Q: What is the starting design, and how does it sit on its target?

A: The target is a DUF1768 domain-containing protein, possibly just one domain of it: MYKVEPDAIVAFRGAYRFLSNFWPAEVEIDGVVYPTTEHAFQAQKTLSERWRRYIARQNSPGLAKKVGRDLELREDWEEVKLDVMMGTLAIKFGIHEDLGDKLLATGRRQLVEGNRWGDTFWGCVQRKGIWVGENHLGRTLMRIRSLLRNEREIGSK

The starting design is a 76-residue minibinder: MSRRRELFFELVRRLFKSVDRRFGRRFRDRGLRRAYAEYMRRLNSGEQLSDDDMALLFLRYIREMRIILREARRRR

Predicted complex (target, then binder):
């Protein structure tokens, strides 16, 4: 059971859709430009430069996800996947000032990737009023938000 | 193992270095490049450092770049 606060943002839809990895936001990793953090994340599942460029060319984050699902995973994927998510989101919200501002505007509210497709590692699913999952995407977003708030305070002097 | 630190650095490395090379001498925060140099010294000496420290430096670099680019657009 994942404890969800009363004022939590639990759906990355509408005004909060920018929190989704599907939101258009170019990120560059090791010289390759990805249209979304979903493309970037899926590409990091392999060490193959050829497959990474192929994923970057997919016309939608959904297609990038489909390709990523079928990859032969790098041996250390389970050890690095949280760091990969952290890095891709740091680039997204650092490079795109408007998205960084929107992230900060969520204040200190809990961010929960509520989903209906069963992802209990990156997000949570709601079953009979109970949230189930580890919410690693939401936890990473809140970590980036805290770092970005810190950065803005340093810059304001 | 310092594998996690190398991976995070690899993810942001090229962009971070490009920003430093293109804009670093124009940063208004004169201590920022020194902070980066000190971070790299500690990393290269084998010290265990958190990804949060690198992420914060990265975000500070990107903010300086945005300030420079915004001023350039206003002069056009």

Binder helices 1 and 3 lay hydrophobic side chains against target V80, V84, I91, I95, L147 and L148. Around them, binder arginines pair with target D30, D76 and E151. All structures and binding outcomes here are computed, and none is measured.

Q: What does R4E do in helix 1?

A: It is predicted to bind far more weakly than the starting design, our reference. R4 lies against target D83, so glutamate probably brings repulsion, though the mutant has no reliable pose to inspect.

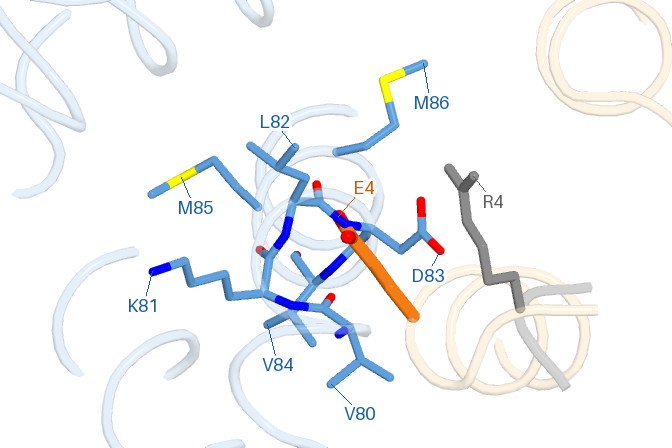
R4E overlaid on the reference pose near target D83, with the old side chain gray, the new one orange and target residues blue. The close-ups each come from a single predicted structure, whose polar contacts are dashed; some don't hold up in repeat predictions, and the text doesn't count them.

Q: And L56V, in helix 3?

A: Predicted affinity falls sharply. Leucine rests on target N150 and E151, whereas the shorter valine only grazes target L147. Binder R63 also loses its salt bridge to target E151, suggesting that the disturbance spreads.

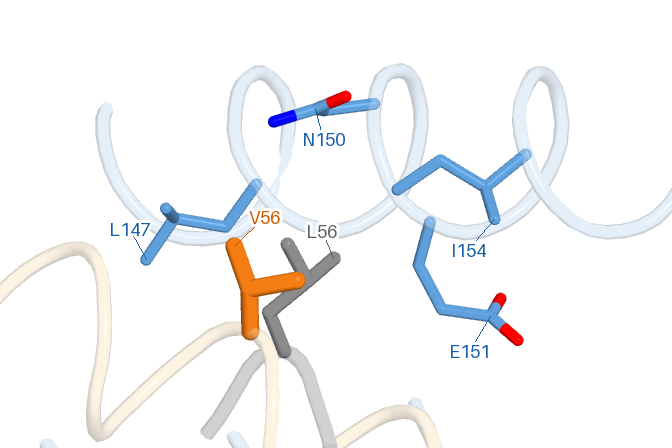
L56V beside target L147, N150 and E151.

Q: How does L59Q fare?

A: It is a large predicted loss, with no dependable pose. L59 nestles against target L147, L148 and E151, a largely greasy spot that likely suits a polar amide poorly.

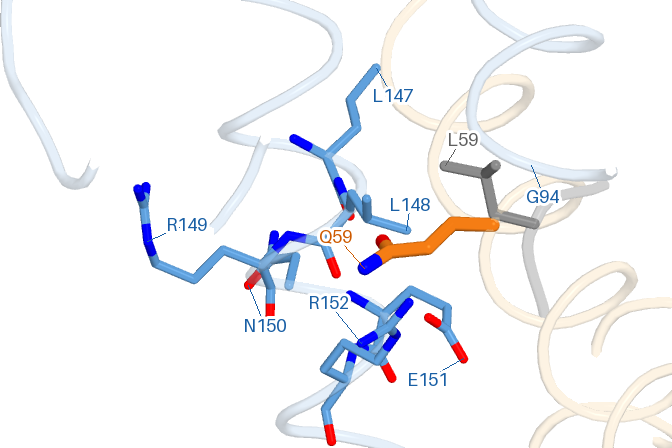
L59Q overlaid on the reference pose near target L147, L148 and E151.

Q: What about L15R, in helix 1?

A: It underperforms badly in silico. Leucine's contact with target I95 gives way to a salt bridge with target E28. Binder R3 gains a bridge to target E79, while binder L11 leaves target I29. The new charge pairs apparently cannot replace hydrophobic packing.

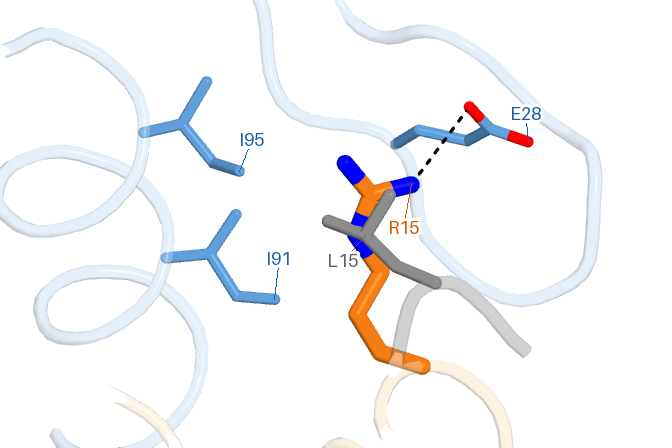
L15R with target E28, I91 and I95.

Q: What happens with R63N, in helix 3?

A: Predicted affinity drops steeply, and the pose is uncertain. R63 sits near the like charge of target R152, but also lies along target E151 and forms a salt bridge with it. Short, neutral asparagine presumably gives up that benefit.

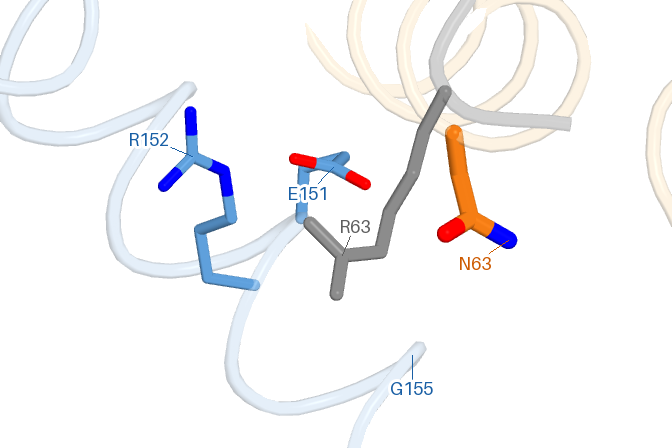
R63N overlaid on the reference pose near target E151 and R152.

Q: And F58Y, on the same helix?

A: The design is predicted to bind much more weakly. F58 presses on target I91, and the added hydroxyl may crowd that nonpolar surface or lack a partner. Without a trustworthy pose, this remains a guess.

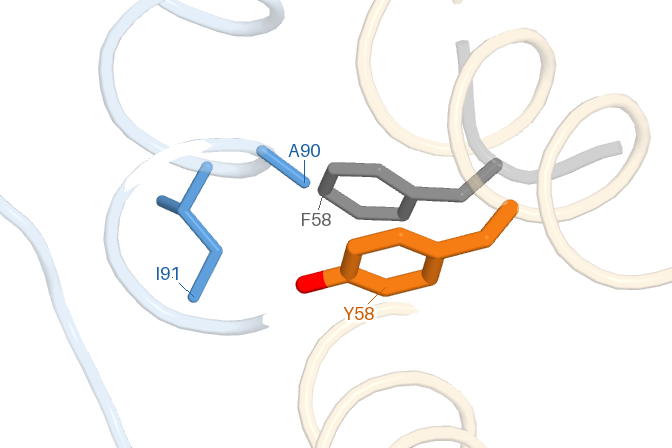
F58Y beside target A90 and I91.

Q: What does R14N do in helix 1?

A: It is a predicted loss, though a moderate one. Arginine both touches target D30 and pairs with its charge. Asparagine retains a hydrogen bond to it, probably an incomplete substitute.

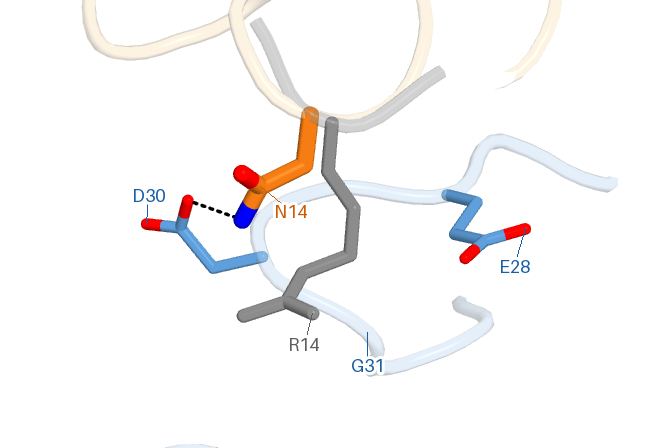
R14N with target E28, D30 and G31.

Q: How about L56M?

A: Predicted affinity falls a long way. Methionine keeps leucine's contacts with target N150 and E151 and adds target L147, so the contacts do not explain the loss. Leucine's branched, less flexible shape may matter.

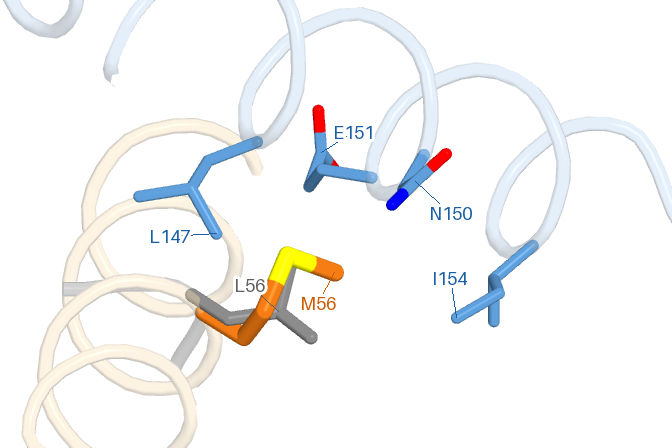
L56M beside target L147, N150 and E151.

Q: And R14W?

A: It underperforms by a wide margin in silico, without a settled pose. Tryptophan cannot form arginine's salt bridge to target D30, and its bulk may fit poorly against that loop.

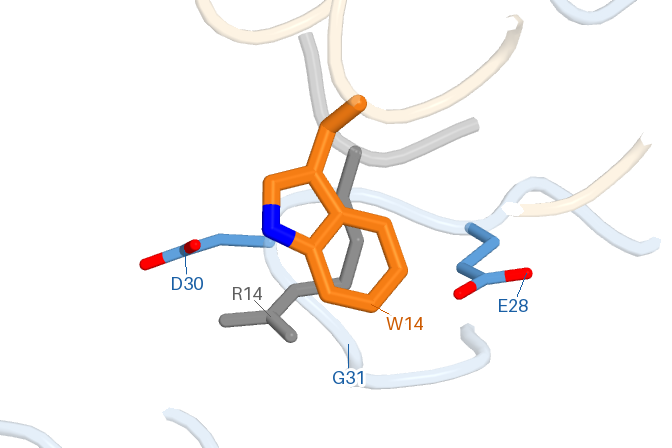
R14W overlaid on the reference pose near target D30.

Q: What does E38R do in helix 2?

A: It is predicted to bind more tightly and becomes the reference. Neither side chain touches the target consistently, but helix 1 contacts rearrange. Binder F8 trades target M86 and G87 for D83, binder L11 trades target I29 for D83, and binder L15 picks up target I29. Extra positive charge might suit this acidic surface, but the contacts offer no direct explanation.

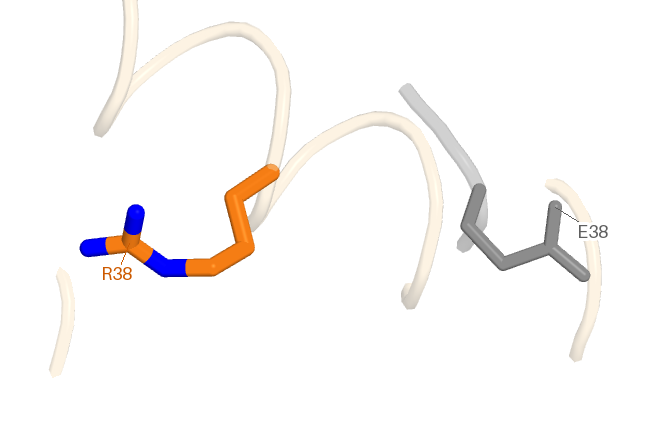
E38R with the old binder laid onto the new pose and no target residue near enough to draw.

Q: What about adding R22Y in helix 1?

A: Predicted affinity rises, and the reference now carries both E38R and R22Y. Arginine's salt bridges to target E26 and E28 go, but tyrosine stays against E28 and reaches target I95, plausibly a good fit for a ring spanning polar and hydrophobic surface. Binder R21 gains contact with target E28, and binder R25 takes over the salt bridge to it. Binder S18 meets target I29, while binder L15 leaves target I91.

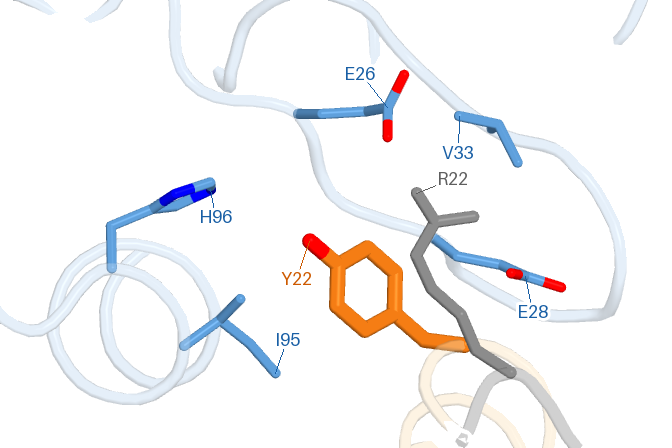
R22Y with target E26, E28 and I95.

Q: How does R14K compare with that reference?

A: It is a large predicted loss. Lysine preserves both the packing and the salt bridge with target D30, yet binder Y22 leaves target E28 and binder R26 loses its bridge to target E26. Arginine's broad, flat tip may help position this stretch in a way that charge alone cannot.

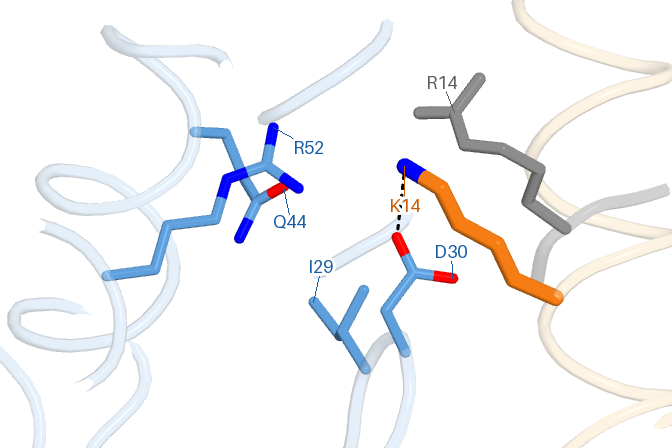
R14K beside target I29 and D30.

Q: And S18D, a helical turn along?

A: It is predicted to bind far more weakly, with no reliable pose. Serine tucks against target I29 and hydrogen-bonds to the backbone of target D30. Aspartate is larger and would probably be repelled by target E28 and D30.

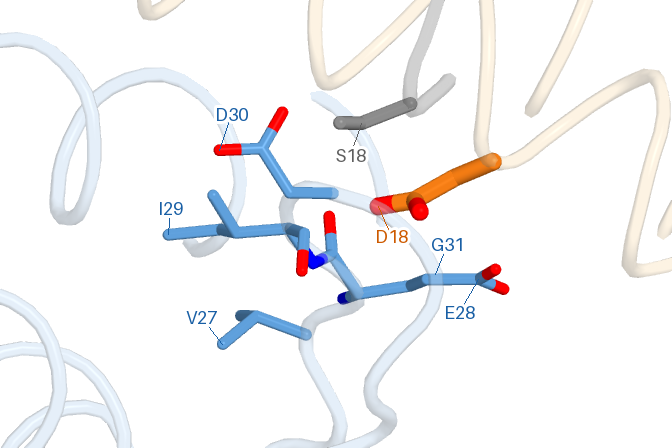
S18D overlaid on the reference pose near target E28, I29 and D30.

Q: What happens with L11E?

A: Predicted affinity plunges. Leucine sits against target D83 and V84, whereas glutamate holds no lasting contact and the binder shifts. A negative charge likely suits neither the acid nor the valine.

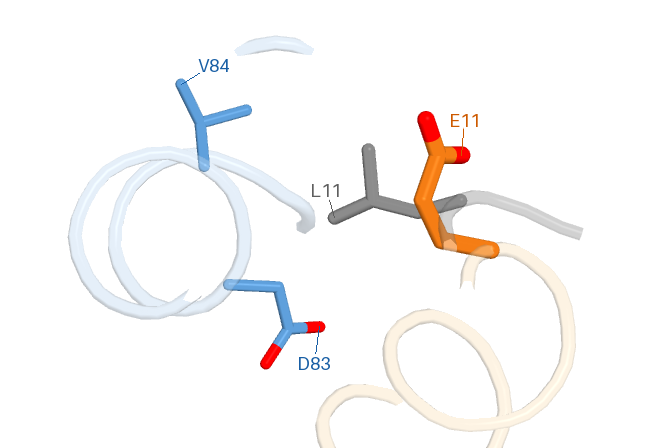
L11E with target D83 and V84.

Q: And its neighbor, with V12Q?

A: It underperforms heavily in silico, and the pose is uncertain. V12 has no consistent target contact in the reference, so the contacts leave this unexplained. It may support the binder's own packing.

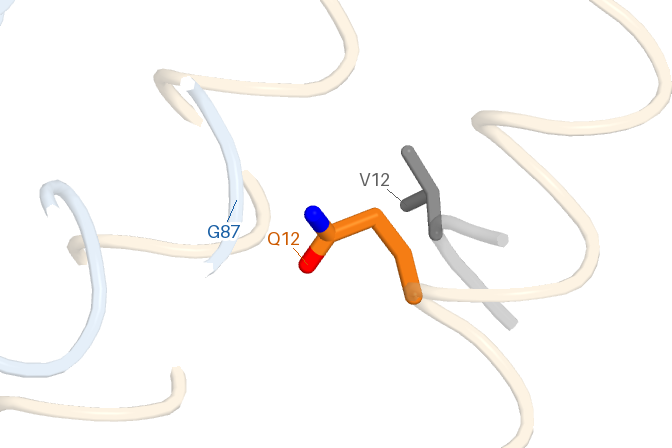
V12Q near target G87.

Q: What does R60A do in helix 3?

A: It brings a large predicted loss, with no convincing pose. R60 leans on target E151 without a salt bridge. Alanine removes both reach and positive charge, and either could matter.

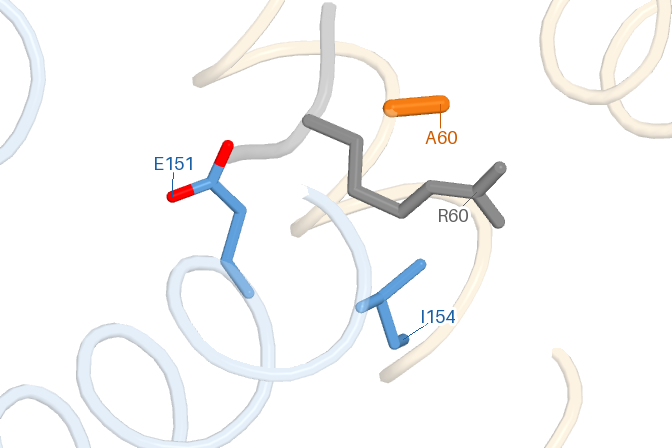
R60A beside target E151 and I154.

Q: How does L56V fare on this reference?

A: It is again predicted to bind much more weakly, this time without a dependable pose. Leucine now spans target L147, N150 and E151, which valine's shape probably cannot match.

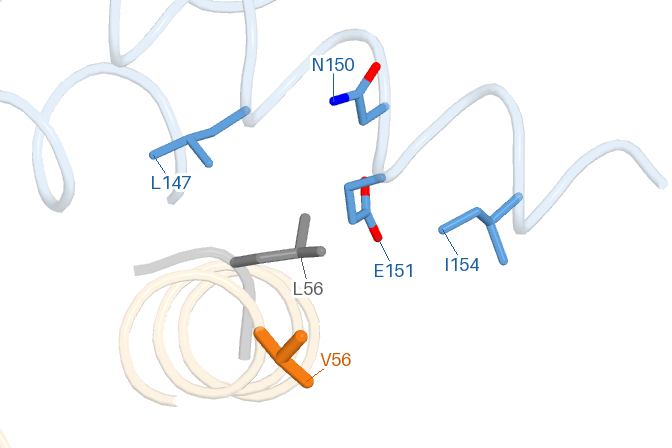
L56V in the updated reference, with target L147, N150 and E151.

Q: And L56F?

A: Predicted affinity falls sharply, and the pose is unresolved. The ring may fit awkwardly against target L147, N150 and E151. Together with valine and methionine, it suggests that this site needs leucine's shape as well as its hydrophobicity.

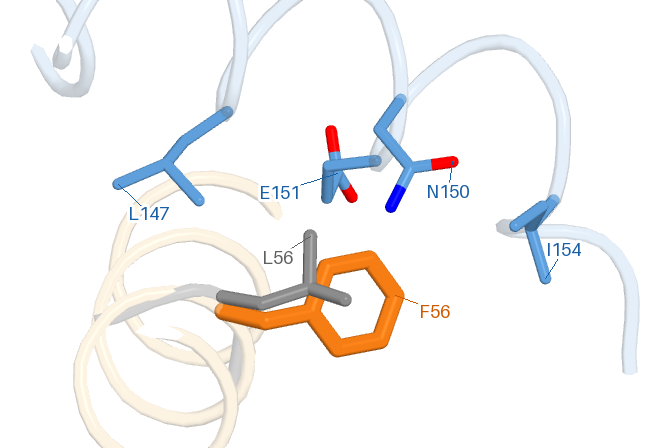
L56F beside target L147, N150 and E151.

Q: Which design comes out best overall?

A: The one carrying E38R and R22Y, which has a confidently modelled interface and is predicted to bind far more tightly than the start: MSRRRELFFELVRRLFKSVDRYFGRRFRDRGLRRAYARYMRRLNSGEQLSDDDMALLFLRYIREMRIILREARRRR

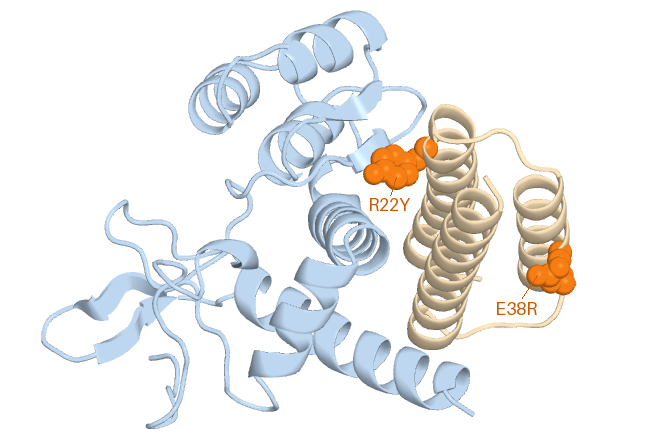
The final complex, with the target pale blue, the binder pale orange and the mutated side chains R38 and Y22 as orange spheres.

Q: What does this target want from a binder?

A: The predictions favor a closely fitted hydrophobic center. That means binder L11 on target V84, L15 on target I29, F58 on target A90 and I91, and L56 and L59 around target L147 and E151. Tyrosine at binder position 22 extends this packing to target I95.

Around that center, they favor binder arginines facing target acids: R4 at D83, R14 at D30, and R60 and R63 at E151. Small, neutral binder S18 suits the backbone of target D30. Binder V12 and R38 are also preferred, despite making no steady contact.

They disfavor acids facing the target's acidic patches and polar groups in the hydrophobic center. Even conservative swaps deserve caution, since R14K, L56M and F58Y all bring large predicted losses.